Mutating a nanobody against a BadM/Rrf2 family regulator

The target is a BadM/Rrf2 family transcriptional regulator from Sinorhizobium.

Target sequence: MSDTRLARMLHVLVHMHLLGGGETSETIAKMLNTNPVVVRRTMAALKEKGIVRSAGGRSGGWRIAKGADEITVEQVHDALQTGSAFSIALSRDHITCPVEGAVNTFLDQAMADAERALRTRFAGTTIQDLANAFV

Starting nanobody, numbered sequentially like the target: EVQLVESGGGLVQPGGSLRLSCAASDYDVSKYNNGWYRQAPGKGREFVAAIIIGGSTNYADSVKGRFTISRDNSKNTVYLQMNSLRAEDTAVYYCAALELGPGDKMYWGQGTQVTVSS

The two are predicted to dock like this:
């Protein structure tokens, strides 16, 4: 998967935590190899979920809004709305076909099982846990 | 390799002041995030203050208004001015530098003792 937003945002949140909780949109844009407009949109998604808050005036800063031990990887993943990690397209050629229905049911269940395993791993890891590798 | 050497610690009475210095070698302080952390006996290492690459600063709530972090690029040195010291400020103070990018590292000095006697 080429979408690196989760990994990069986890990286940013760990940096913010280690440095007292704040960063500017410009600094974050450099970390994300992007521009401040994209940063503001991404950080707004985290703000909506209570992970970060706006700080400062015209320069536009961001701060972690709750304890690093209260922010799970799952919460960050869900806030970014990156979708399922496992996506196998289902066929809809013949909606009443029993064989197509059985194959689609199996694929749906397999993908759901994999997603649950991933979410469990993400829910078990916090920003504090990730930051502890540096202390 | 990055090396950080703290100095300026010592014994001081409550209400007193100290200035800690962190002399850096093998890196340019202006190109890293720099911070001060402290560890009291029996406690974990806690954040005190940081100065970010762009010049903005962050402080722990417990030290806001009393401590000031600053940087002198010509001396490649980061400072912590500590005023109105209290007994609870007693700790070993560590200077740190955080490298940005893949494989980020946090570099630590050896620490300097600050003791505020009541």
């Amino acid at each position: 998967m080429s979408d690196t937003r989760l990994a990069r945002m986890l990286h940013v949140l760990v940096h913010m935590h280690l440095l007292g909780g704040g960063e500017t949109s410009e600094t974050i844009a450099k970390m994300l190899n992007t521009n401040p407009v994209v940063v503001r949109r991404t950080m707004a998604a985290l703000k909506e979920k209570g992970i970060v808050r706006s700080a400062g005036g015209r320069s536009g800063g961001w701060r972690i809004a709750k304890g690093a031990d209260e922010i799970t990887v799952e919460q960050v993943h869900d806030a970014l709305q990156t979708g399922s990690a496992f996506s196998i397209a289902l066929s809809r050629d013949h909606i009443t076909c029993p064989v197509e229905g059985a194959v689609n049911t199996f694929l749906d269940q397999a993908m759901a099982d994999a997603e649950r395993a991933l979410r469990t791993r993400f829910a078990g890891t916090t920003i504090q846990d990730l930051a502890n590798a540096f202390v | 390799e990055v090396q950080l050497v703290e100095s300026g610690g010592g014994l001081v009475q409550p209400g007193g002041s100290l200035r800690l210095s962190c002399a850096a070698s093998d890196y340019d302080v202006s190109k890293y995030n720099n911070g001060w952390y402290r560890q009291a006996p029996g406690k974990g290492r806690e954040f005190v203050a940081a100065i970010i690459i762009g010049g903005s600063t962050n402080y722990a709530d417990s030290v806001k208004g009393r401590f000031t972090i600053s940087r002198d690029n010509s001396k490649n040195t980061v400072y912590l001015q500590m005023n109105s010291l209290r007994a609870e400020d007693t700790a070993v103070y560590y200077c740190a530098a955080l490298e940005l990018g893949p494989g980020d590292k946090m570099y630590w000095g050896q620490g300097t003792q600050v003791t505020v006697s009541s």

All structures and outcomes here are computed, by predicting each complex and assessing its interface, and none is measured.

The first variant of the binder is N33->V + D104->M. In CDR1, N33 rests against target L19, while D104 in CDR3 hydrogen-bonds to target H11 and H15. Predicted affinity falls sharply, and the variant cannot be placed reliably on the target. Methionine cannot replace aspartate's hydrogen bonds, which may matter, but either mutation could be responsible.

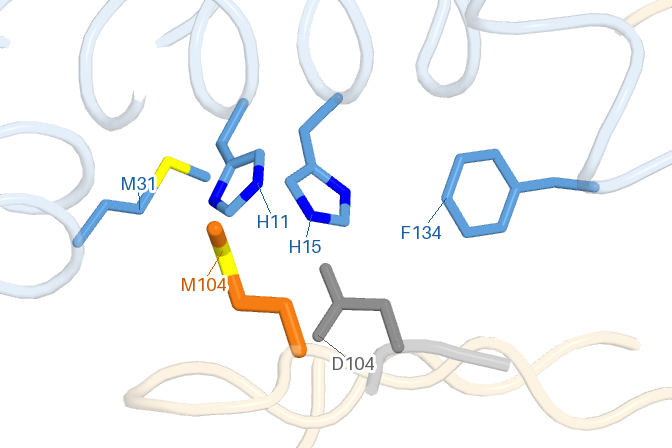
D104->M near target H11 and H15, with the old side chain gray, the new one orange and target residues blue. Each close-up shows one of several predicted models, with close polar atoms joined by dashes; a bond that most other predictions lack is treated as absent in the text.

Again from the starting sequence, N33->S + L100->Y alters the same neighbor of target L19 and a CDR3 leucine that only grazes target M31. This variant is predicted to bind better and becomes the parent sequence. S33 still meets L19, and Y100 lies against target H15 and M31. The larger ring plausibly covers helical surface that leucine hardly reaches, although the serine may also contribute.

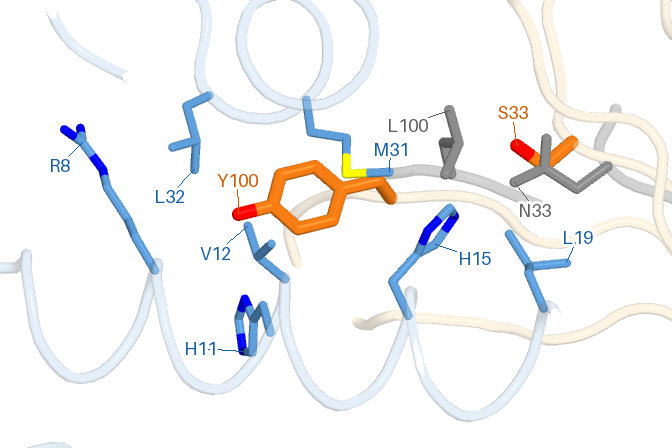
L100->Y and N33->S with target H15, L19 and M31.

I52->N + L98->N replaces a CDR2 isoleucine touching target T27 and a CDR3 leucine touching target H15 and L19. The modelled interaction gets much weaker, with no dependable arrangement of the chains. Two hydrophobic contact residues have become polar amides, which are costly to bury without hydrogen-bond partners, and either might explain the loss.

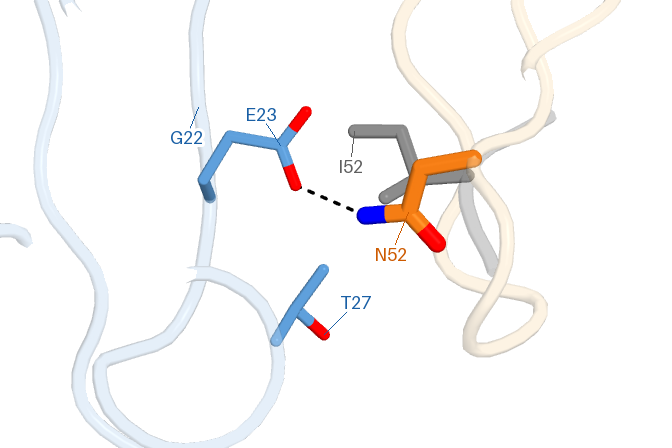
I52->N beside target G22, E23 and T27.

In L98->V + D104->Y, the leucine on target H15 and L19 is shortened, and the aspartate, now resting on target H11, becomes aromatic. Predicted binding is reduced. Y104 contacts both histidines and hydrogen-bonds to H15, and binder I52 picks up target L19, but V98 keeps only L19. The additions apparently fail to offset valine's shorter reach, or the tyrosine carries a cost of its own.

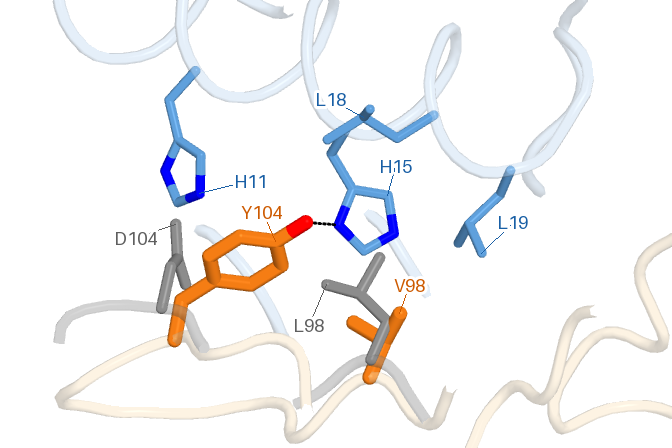
D104->Y and L98->V near target H11, H15 and L19, with the old binder superimposed on the new pose.

N58->S + D104->Q changes that aspartate on target H11 together with a CDR2 asparagine. N58 hydrogen-bonds to the target's L19 and G22 backbone and to its R63, while lying against its G20. Predicted affinity drops steeply, and no trustworthy pose emerges. Serine is probably too short to span those partners, though the glutamine's effect cannot be separated.

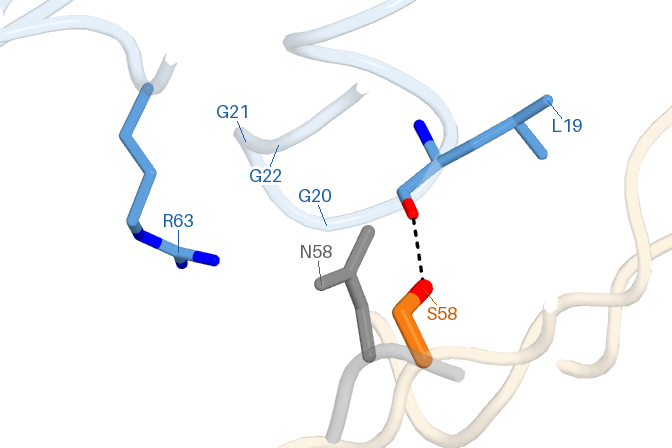
N58->S with target L19, G20, G22 and R63.

Next, I52->N + Y100->F changes the isoleucine on target T27 and removes the hydroxyl from the ring on target H15 and M31. Predicted binding is essentially unchanged, so the parent sequence stays. N52 touches target T27 and hydrogen-bonds to target E23, while F100 spreads over target H11, V12, H15, M31 and L32. Since N52 is tolerated here, L98->N is the likelier cause of the earlier loss, unless phenylalanine is masking a penalty.

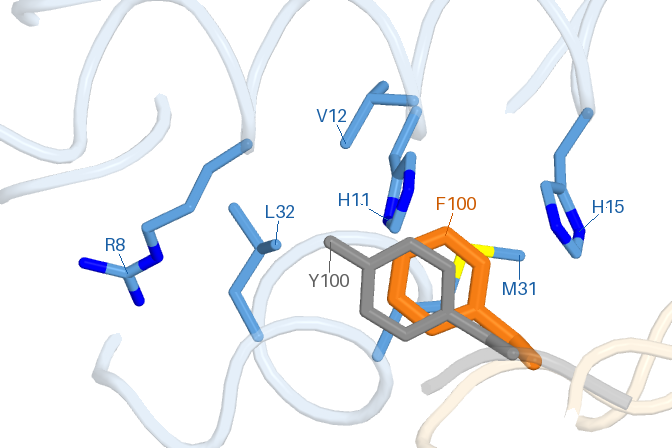
Y100->F among target H11, V12, H15, M31 and L32.

I53->L reshapes a CDR2 side chain that just brushes target K30. Predicted affinity holds about level, and the mutation is not kept. L53 makes fuller contact with the lysine, but leaning on a flexible, charged side chain probably buys little.

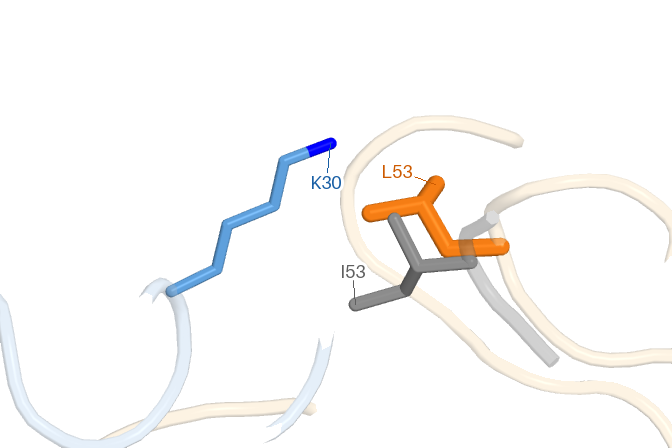
I53->L next to target K30.

L98->V + Y100->R changes two residues that share target H15, with the leucine also on target L19 and the tyrosine on target M31. The variant is predicted to bind worse. Its placement is too uncertain to read contacts from. Both variants containing V98 have lost ground, which suggests that leucine's length matters, although a charged arginine may also suit this patch poorly.

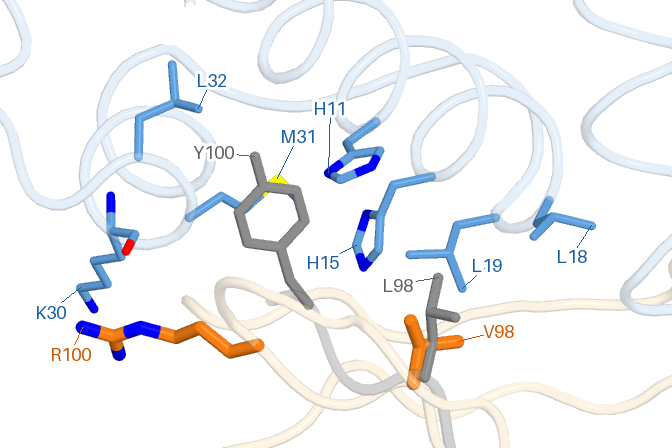
Y100->R and L98->V near target H15, L19 and M31, with the variant superimposed on the earlier pose.

I53->Q + N58->H replaces the isoleucine near target K30 and the asparagine bonded to the target's backbone and R63. The modelled interaction weakens greatly, leaving no credible binding geometry. Position 53 is only marginally in contact, so suspicion falls on the histidine, whose ring presents its hydrogen-bonding atoms differently from an amide.

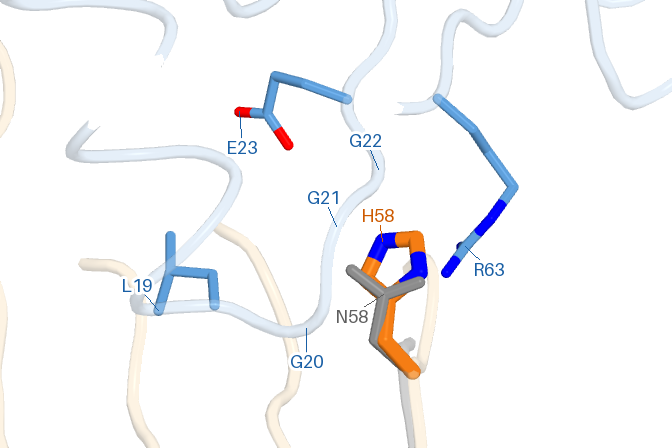
N58->H beside target L19 through E23 and R63.

S33->G removes the small side chain resting on target L19. Predicted affinity rises, and this becomes the parent sequence. G33 itself scarcely reaches L19, but binder I52 and Y100 now both meet that leucine, and binder framework residue Y37 gains target V135. Glycine seems to make room for larger neighbors to close around L19, so giving up one contact can allow several others.

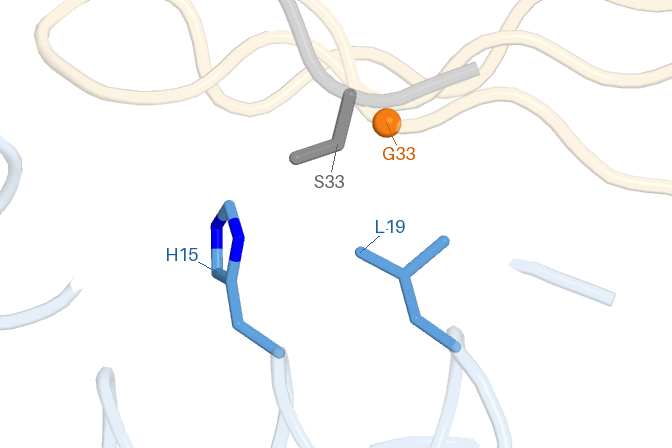
S33->G with target H15 and L19.

L98->I + Y100->S acts on this rearranged interface, where L98 touches target H15, L18 and L19, and Y100 covers target L19, E23 and T27 with a hydrogen bond to E23. Predicted binding is reduced. I98 loses H15, S100 only skims target H15 and T27, and binder N58 loses its bond to the target's G22 backbone. Both mutations shed contacts, so both the leucine's shape and the ring's bulk may be needed.

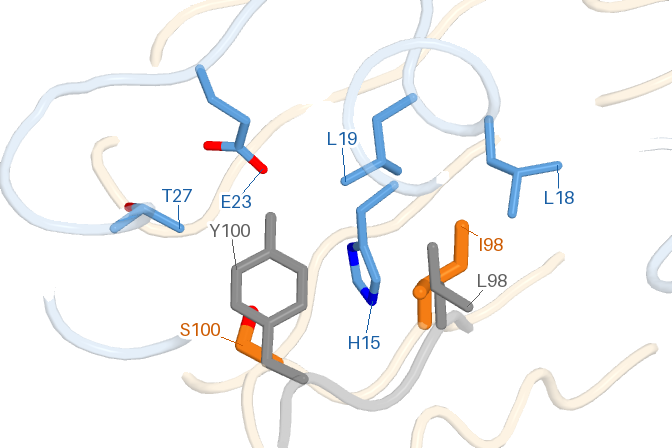
L98->I and Y100->S with target H15, L18, L19, E23 and T27.

Within CDR2, I52->V + S56->L trims the isoleucine on target L19 and E23 and enlarges a serine that barely reaches target T24. The modelled interaction gets stronger, and both mutations join the parent sequence. V52 retains both contacts, while L56 settles against target G22. Glycine leaves the loop backbone accessible, and covering it with leucine is a plausible gain, though neither mutation is tested alone.

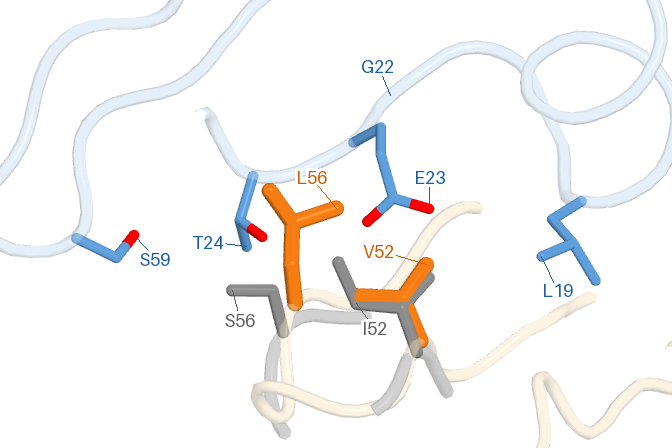
I52->V and S56->L near target L19, G22, E23 and T24.

D104->S replaces the aspartate that touches and hydrogen-bonds to target H11. Predicted affinity hardly moves, and the parent sequence keeps D104. The serine hydrogen-bonds to target H11 and H15 and rests on H15, while binder R45 loses target V135. A negative charge appears dispensable here when a small polar group can still engage the histidines.

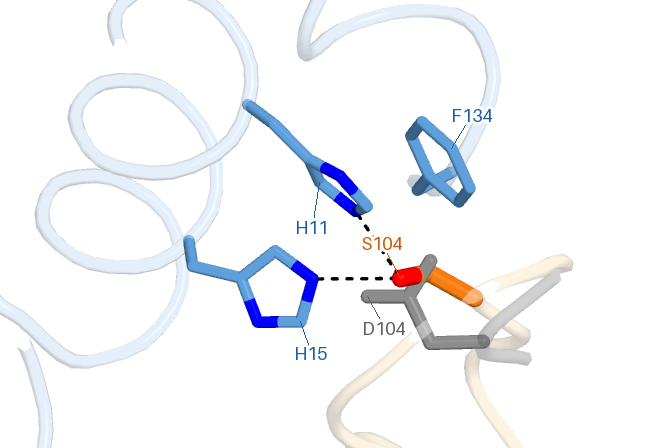
D104->S with target H11, H15 and F134.

N34->G removes a CDR1 side chain that has only a glancing contact with target L19. This variant is predicted to bind far worse. G34 has no consistent target contact. Binder I53 gains target T27, but Y100 loses it, and D104 no longer lies against target H11. The direct contact is too slight to explain the result, so N34 may support the binder's own loops, which a second consecutive glycine could loosen.

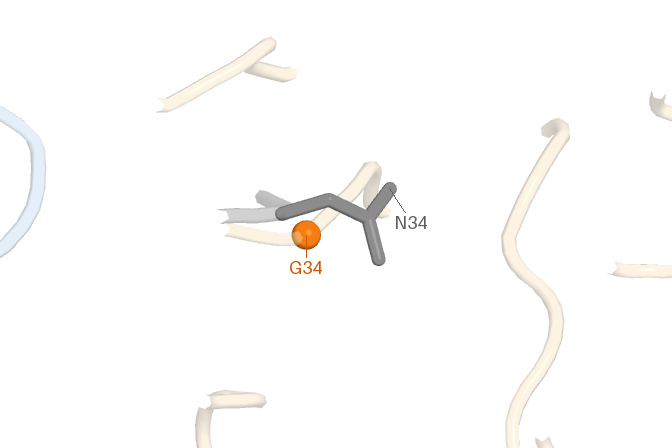
N34->G, with no target residue near enough to draw.

V52->I + N58->D restores isoleucine at the contact with target L19 and E23, and puts an acid in place of the amide bonded to the target's L19 and G22 backbone and R63. Predicted affinity falls a long way, with no reliable pose. Isoleucine served in earlier parent sequences, making aspartate the stronger suspect. Although it could pair with R63, its charged side chain cannot donate a hydrogen bond to a backbone carbonyl.

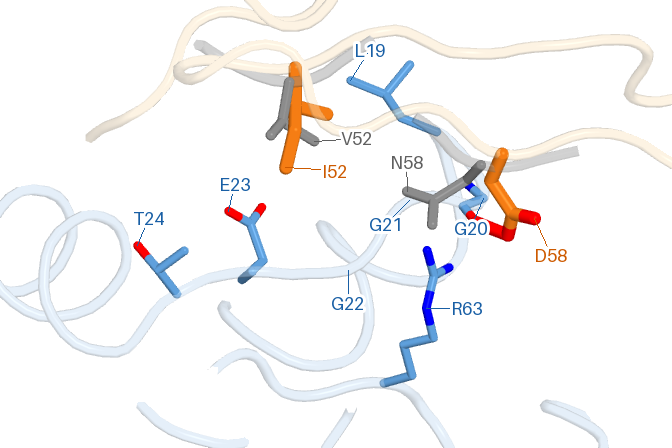
N58->D and V52->I with target L19, G22, E23 and R63.

N58->M + E99->K makes that same hydrogen-bonding position nonpolar and reverses the charge of a CDR3 residue at the fringe of target H15. Predicted binding is greatly reduced, and the binder's position becomes uncertain. Methionine cannot reproduce the amide's bonds, which is a likely cause, although the lysine may add to the damage.

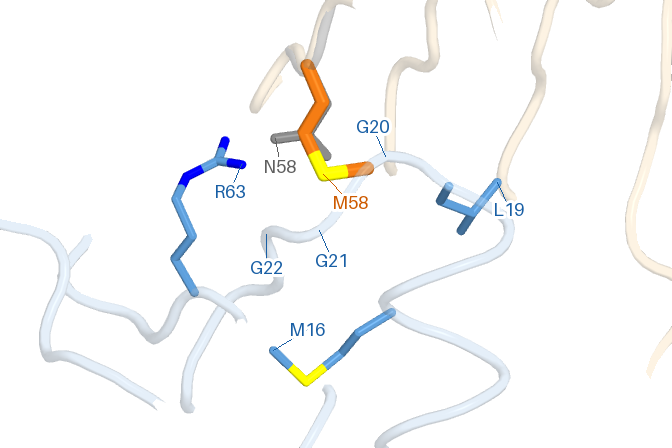
N58->M near target L19, G20, G22 and R63, with the variant superimposed on the earlier pose.

N58->H alone changes the asparagine that lies on target L19 and G20 and bonds to the target's backbone and R63. The modelled interaction gets weaker. H58 touches target G20 and G22 and keeps the bonds to the G22 backbone and R63, but loses the one to the L19 backbone, and binder L56 comes off G22. Histidine seems to mimic the amide only partly, and its bulk may displace the nearby leucine.

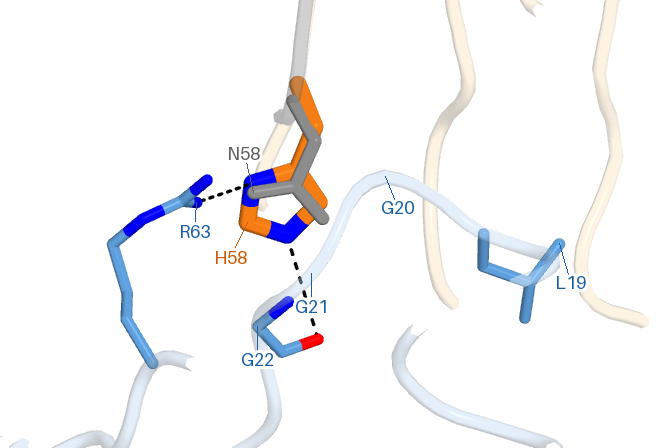
N58->H with target L19, G20, G22 and R63.

The best design is therefore N33->G + I52->V + S56->L + L100->Y. It is predicted to bind far better than the starting nanobody, with moderate confidence in the modelled interface.

Final sequence: EVQLVESGGGLVQPGGSLRLSCAASDYDVSKYGNGWYRQAPGKGREFVAAIVIGGLTNYADSVKGRFTISRDNSKNTVYLQMNSLRAEDTAVYYCAALEYGPGDKMYWGQGTQVTVSS

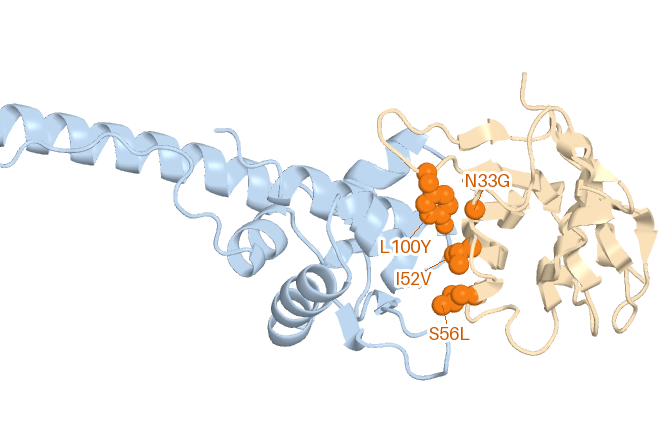
The final complex, with the target pale blue, the binder pale orange and the side chains that differ from the start as orange spheres.

The predictions favor a binder that surrounds the target's L18 and L19 with hydrophobic side chains and hydrogen-bonds to the adjoining glycine-rich loop. Binder F47, A50, V52, L98 and Y100 enclose L19, with leucine preferred at 98, an aromatic ring at 100 and glycine at 33 to leave room. Asparagine is favored at binder position 58, where it links the target's backbone and R63, with L56 covering target G22 nearby. Aspartate or serine at 104 suits the target's histidines. Binder Y37, R45 and M106 complete the interface around target L18, F134 and V135, though none is varied here.

The predictions argue against replacing binder N58 or putting glycine at 34. Less directly, since the evidence comes from paired mutations, they also disfavor polar or beta-branched residues at 98 and serine or arginine at 100.